Client: Which surface of the target, a DUF4913 domain-containing protein from an unclassified Arthrobacter, does this minibinder cover?
Target: MVYSSAVEFFADLLAQSYVREVNEGAAYAWCPEWYKHPEALIRMEAIWRAWEHLRLEPALGISTWWLNHADPHMRTLMDKEGPFKKCAYDGHKTPAPGKTALPHKTPEAGIFD
Starting binder: SKERALRRFMEAEAEEYRRLRAEVEEYARSVLPETEESREMVASATRTILNYKYSEMKRFAEENGLEDKLEELKAFVRSLQ

Computed backbone of the complex, before any changes:
Amino acid sequence: MVYSSAVEFFADLLAQSYVREVNEGAAYAWCPEWYKHPEALIRMEAIWRAWEHLRLEPALGISTWWLNHADPHMRTLMDKEGPFKKCAYDGHKTPAPGKTALPHKTPEAGIFD
Amino acid sequence: SKERALRRFMEAEAEEYRRLRAEVEEYARSVLPETEESREMVASATRTILNYKYSEMKRFAEENGLEDKLEELKAFVRSLQ
């Protein structure tokens, strides 16, 4: 592997690959403490590991990585309504208790188990 | 004292690390299959958190002239793994 960690991959490659105006007044959002978001941590691992594999594929590997892995994950992360929505440009905001999952109800047990 | 302030900062950062680690473990349990690769991803993510926390503790120590405590700080961080 070229990088020893997702943080090294982000700092040395990914951050320069997605230069955008971010946060208040911009179309995109980013948290400078992105590592405090479990979704961002796991998506970053996925983006990095896909890059380590696809960089070895001739001709199409890098294009595949961008179209199928990097762009979709980064579009989700940078979405103004995404996981960084509440974060100010200069700081991370912890989600309120009870706001860590989509609302849902559990079906009654005993019908299909 | 600056040494007492460093100790308080280290303990606060360690507490936040444990909370963030628990959050990413819970998230991963819900979205990743139970495989060796998933466990490696979670371990790597957890090390990312810890590396950032070490950097903050190191910066705090250096800003307060406590460079002679850096080996102690490294040992403390390793104990959190």

Consultant: Mainly the target's helix from Pro38 to Arg49, the preceding loop at Trp34 to Lys36, and Val7. All structures and binding effects here are computed predictions, not measurements.

Client: Each variant builds on the baseline, the best design so far. In the binder, Tyr27 lies against target Pro38, Glu39 and Ile42, Glu23 grazes Lys36 and Pro38, and Glu40 grazes Arg49. What's E23K/Y27M/E40Q likely to do to binding?

Consultant: Likely diminish it. Met27 keeps the tyrosine's partners, Lys23 meets Pro38 and Thr100's backbone, and Gln40 makes a backbone hydrogen bond with Arg49. But binder Glu16 loses its salt bridge to target Lys36, which pairs with binder Glu56 instead, possibly a poor trade.

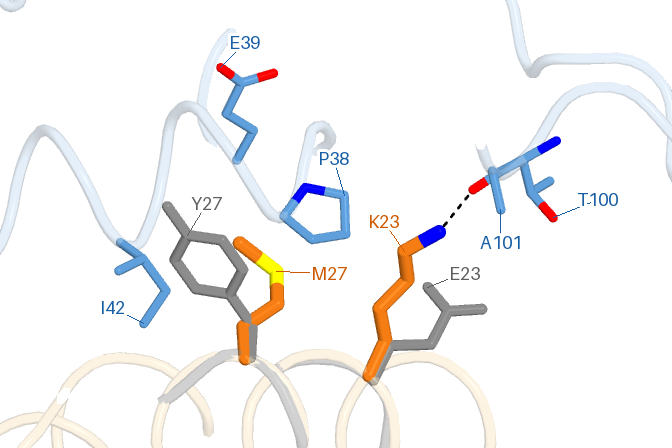
Y27M and E23K near target Pro38, Glu39, Ile42 and Thr100, with old side chains gray, new ones orange and target residues blue. Only one of the repeated predictions is pictured each time, with dashes for its possible hydrogen bonds; a bond that most other predictions lack is treated as absent in the text.

Client: Binder Glu16 forms that bridge, while Glu23 and Glu40 only brush the target. Tell me whether E16K/E23N/E40A affects binding.

Consultant: It seems to: predicted binding weakens sharply, with no reliable pose. Lys16 could repel target Lys36, though the three swaps can't be separated.

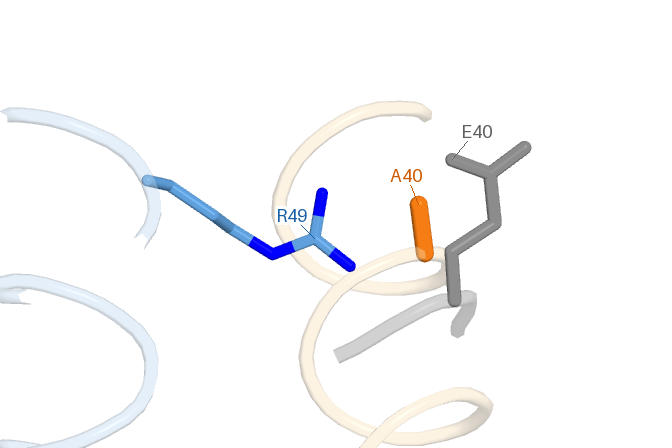
E40A beside target Arg49.

Client: Binder Met41, on helix 2, rests against target Glu45 and Arg49. Tell me if changing it along with Tyr27 and Glu40, in Y27F/E40H/M41F, compromises binding.

Consultant: Yes, severely in the prediction, which finds no convincing complex. A rigid ring may fit worse than flexible methionine, or the tyrosine's hydroxyl may matter.

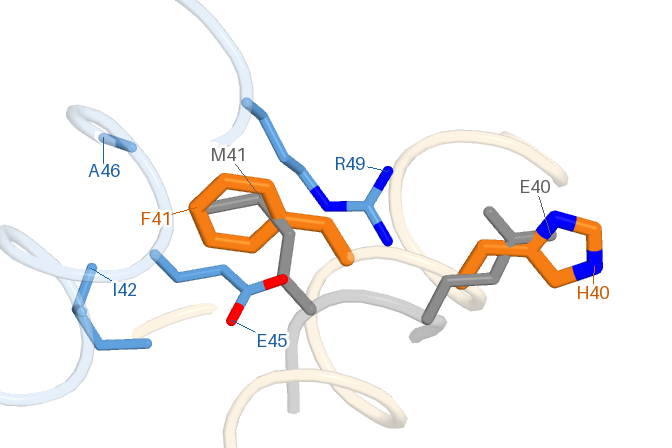
M41F and E40H near target Ile42, Glu45, Ala46 and Arg49.

Client: Binder Val24 touches target Pro38, Leu41 and Ile42; Leu32 leans on Ile42, and Ala28 just reaches it. Is V24T/A28D/L32M predicted to bind more strongly?

Consultant: No, it appears to bind far more weakly, and its placement is uncertain. A hydroxyl and a charge probably suit this greasy patch poorly.

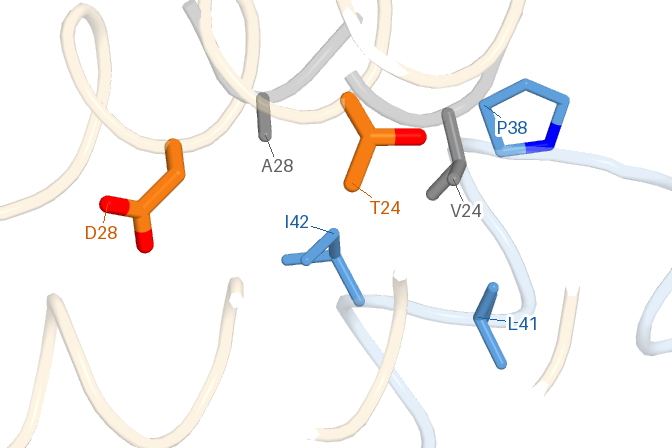
V24T and A28D near target Pro38, Leu41 and Ile42.

Client: Binder Val24 sits on that patch, Glu40 skims target Arg49, and Ala43 has no steady partner. Is it true that V24L/E40Q/A43K would leave binding unaffected?

Consultant: No, predicted binding rises, making this the baseline. Leu24 contacts target Leu41 and Ile42, while Gln40 and Lys43 add no contacts. The larger hydrophobic side chain may fill the space better, but its effect isn't isolated.

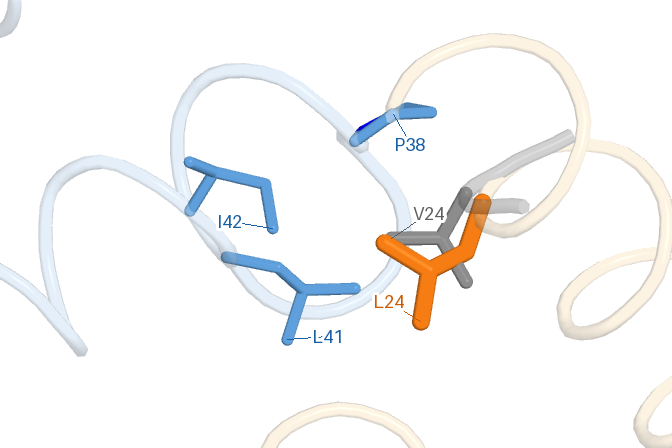
V24L beside target Pro38, Leu41 and Ile42.

Client: Binder Tyr27 covers target Pro38, Glu39 and Ile42, and Met41 covers Glu45 and Arg49. What does Y27R/M41H do to the strength of the complex?

Consultant: It weakens it greatly in the model, leaving no dependable pose. Although arginine could pair with target Glu39, both swaps probably sacrifice nonpolar packing.

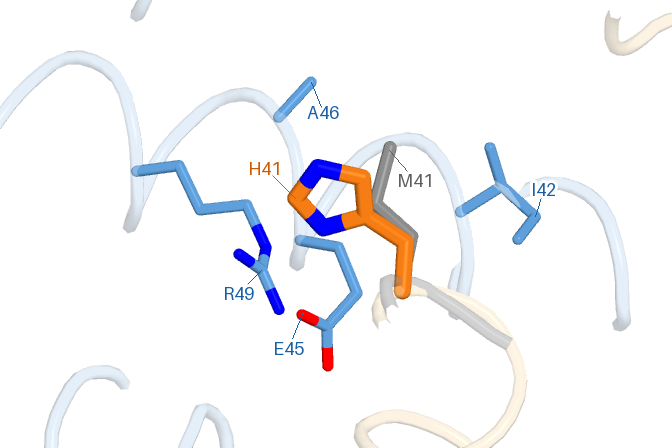
M41H near target Ile42, Glu45, Ala46 and Arg49.

Client: What's E16S alone likely to do, given binder Glu16's bridge to target Lys36?

Consultant: Likely diminish binding substantially. Ser16 has no steady partner. Despite extra packing on target Pro38 and Ala46, binder Thr48 loses Trp34, and Tyr52 loses Val7 and its hydrogen bond to Trp34. The bridge may hold this end in place.

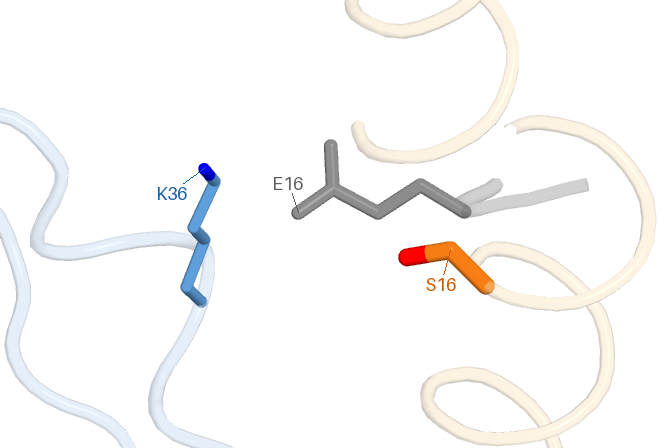
E16S beside target Lys36.

Client: Binder Glu56, on helix 2, makes no lasting target contact. Tell me whether E56I affects binding.

Consultant: It seems to: predicted binding falls steeply, without a trustworthy pose. Direct contacts don't explain this; the negative charge might help near target Lys36.

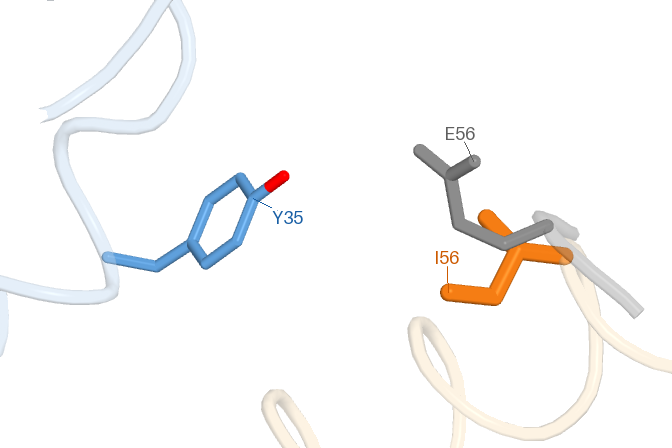
E56I near target Tyr35.

Client: Tell me if E16Y, putting a ring in place of the binder's partner for target Lys36, compromises binding.

Consultant: Yes, heavily, by prediction, and no clear arrangement emerges. Serine and tyrosine differ greatly in size, so the missing charge is the likelier common cause.

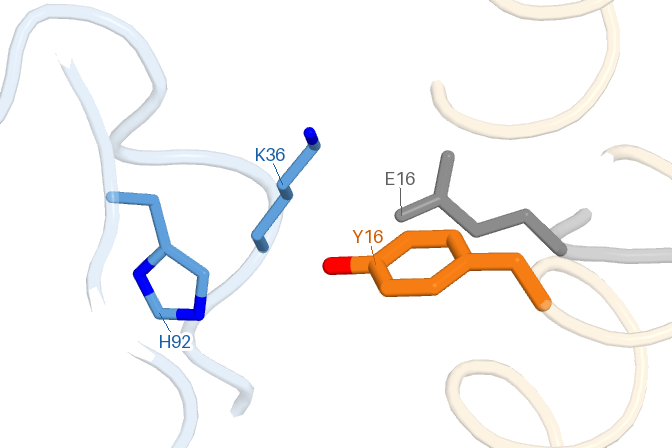
E16Y near target Lys36 and His92.

Client: Binder Leu24 touches target Leu41 and Ile42, and Asn51 touches Val7. Binder Tyr52 contacts Val7, Trp34 and Tyr35, hydrogen-bonding to Trp34. Is L24K/N51D/Y52L predicted to bind more strongly?

Consultant: No, apparently much more weakly, with no settled pose. Lysine brings charge to the hydrophobic patch, and leucine lacks tyrosine's ring and hydroxyl; either could be responsible.

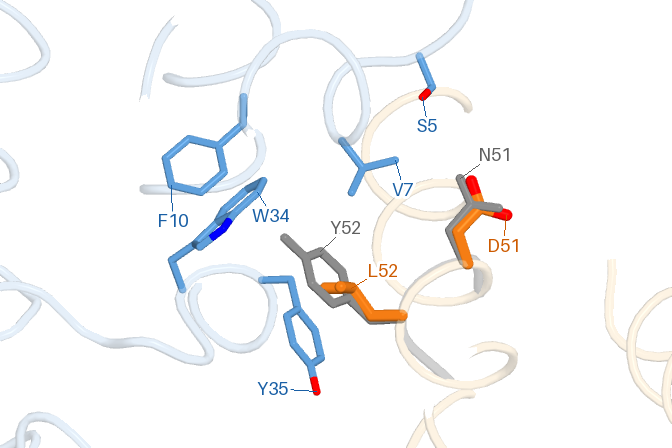
Y52L and N51D near target Val7, Trp34 and Tyr35.

Client: Binder Ala45 nestles against target Leu41 and Glu45, Met41 meets Glu45 and Arg49, and Lys53 sits near the like-charged Lys36. Would M41N/A45K/K53Q leave binding unaffected?

Consultant: No, it is expected to drop sharply, and the docking is unresolved. Lysine may crowd alanine's tight space, outweighing any relief from repulsion.

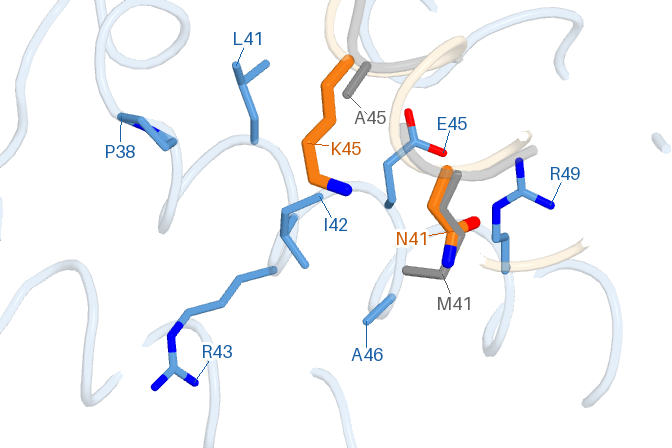
M41N and A45K near target Leu41, Ile42, Glu45 and Arg49.

Client: Neither Arg19 nor Thr46 in the binder touches the target consistently. What does R19Y/T46L do to the complex?

Consultant: It strengthens it in the prediction and becomes the baseline. Tyr19 grazes target Thr94, Leu46 has no steady partner, and binder Glu23 and Leu24 now press on Pro38. Helix 1 may sit more snugly, through either swap.

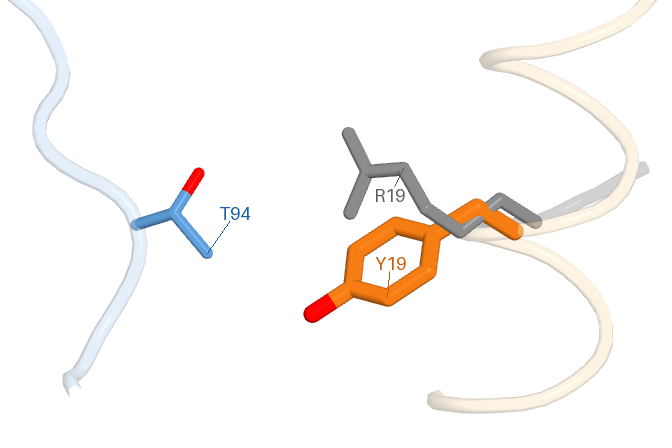
R19Y beside target Thr94.

Client: Binder Asn51 rests on target Val7. What's N51E likely to do to binding?

Consultant: Likely enhance it, so it is carried forward. Glu51 still meets Val7, and binder Glu16 adds packing against target Lys36. Glutamate favors helices more than asparagine does, which may steady helix 2.

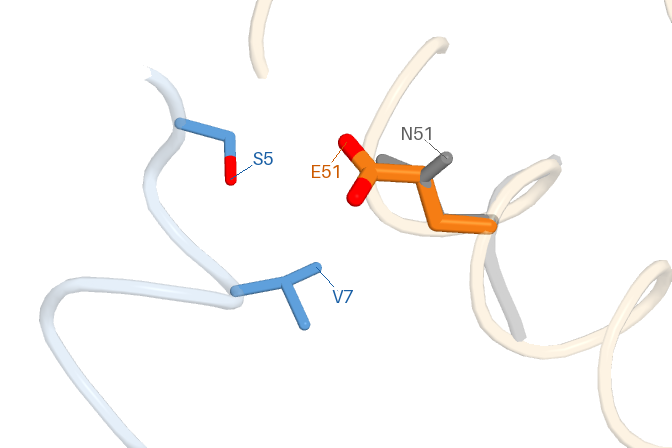
N51E near target Ser5 and Val7.

Client: Binder Glu23 now contacts target Pro38, and Met41 still spans Glu45 and Arg49. Tell me whether E23L/M41E affects binding.

Consultant: It seems to: modelled binding weakens drastically, with no credible pose. The new glutamate could attract target Arg49 but repel Glu45, and it gives up methionine's nonpolar surface. Leu23 may contribute too.

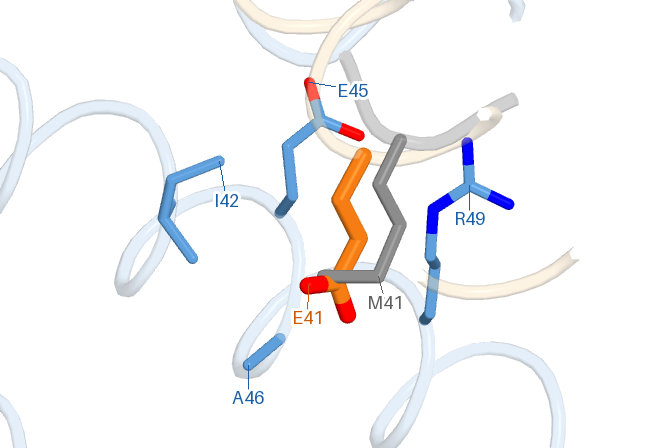
M41E near target Ile42, Glu45, Ala46 and Arg49.

Client: Binder Leu32 reaches target Ile42 from a loop, and Ser44 hydrogen-bonds to Glu45. Tell me if L32V/S44V compromises binding.

Consultant: Yes, the predicted loss is large, and the binder's position is uncertain. Valine can't make serine's side-chain hydrogen bond and may fall short of Ile42 from the loop.

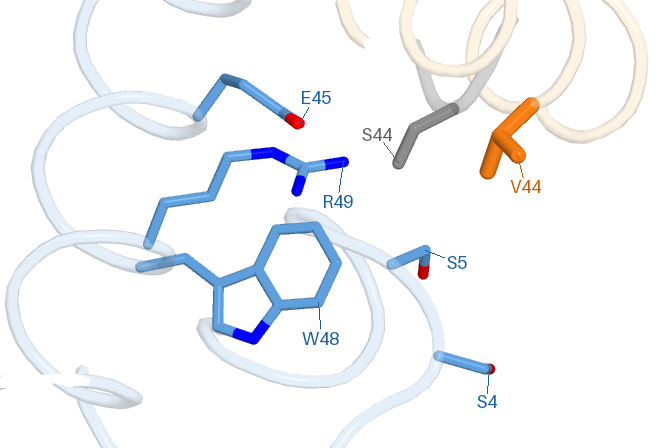
S44V near target Ser5, Glu45, Trp48 and Arg49.

Client: Binder Glu13 has no regular partner, Leu20 lies along target Lys36, and Met41 lies on Glu45 and Arg49. Is E13N/L20Q/M41L predicted to bind more strongly?

Consultant: No, it appears far weaker, lacking a reliable pose. Glutamine may cushion the lysine's carbon chain poorly, and branched leucine may not mimic methionine.

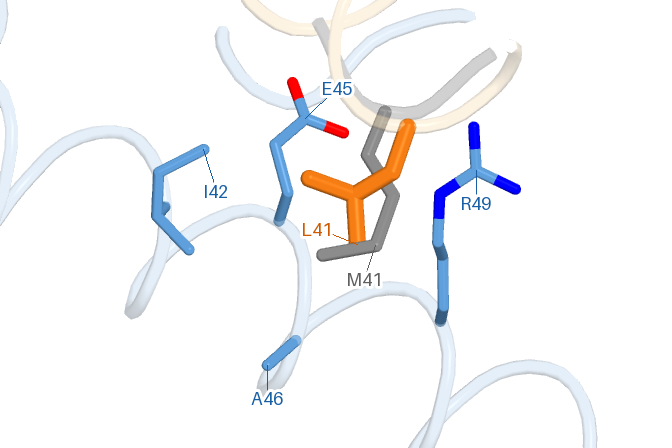
M41L near target Ile42, Glu45, Ala46 and Arg49.

Client: Which design is best overall?

Consultant: The one carrying R19Y/V24L/E40Q/A43K/T46L/N51E, predicted to bind far better than the start, with a confidently modelled interface.
Final binder: SKERALRRFMEAEAEEYRYLRAELEEYARSVLPETEESRQMVKSALRTILEYKYSEMKRFAEENGLEDKLEELKAFVRSLQ

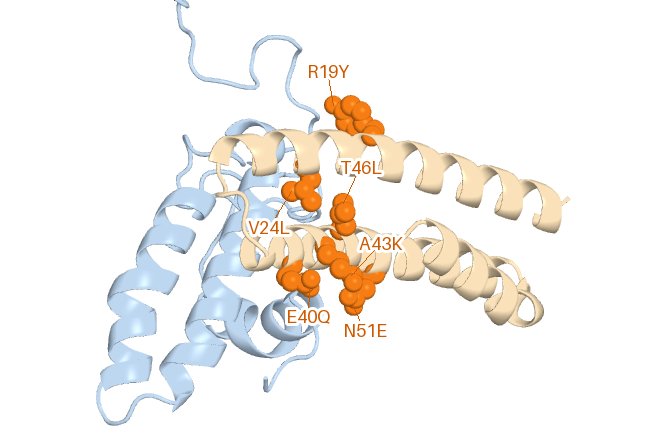
The final complex, target pale blue and binder pale orange, with side chains that differ from the start as orange spheres.

Client: So what does this target want?

Consultant: The predictions favor covering target Pro38, Leu41 and Ile42 with the binder's Leu24, Tyr27, Leu32, Ile49 and small Ala45. Target Lys36 suits a negative partner, binder Glu16, flanked by Leu20. Target Glu45 takes a hydrogen bond from binder Ser44 and, with Arg49, packing from flexible Met41. Around target Val7, Trp34 and Tyr35, they favor binder Thr48, Glu51 and aromatic Tyr52.

The clearest things to avoid are removing the binder's negative charge at 16 and putting isoleucine at 56. Polar side chains at binder positions 24 and 28, bulk at 45 and replacements for Met41 also look unfavorable, though those appear only alongside other swaps.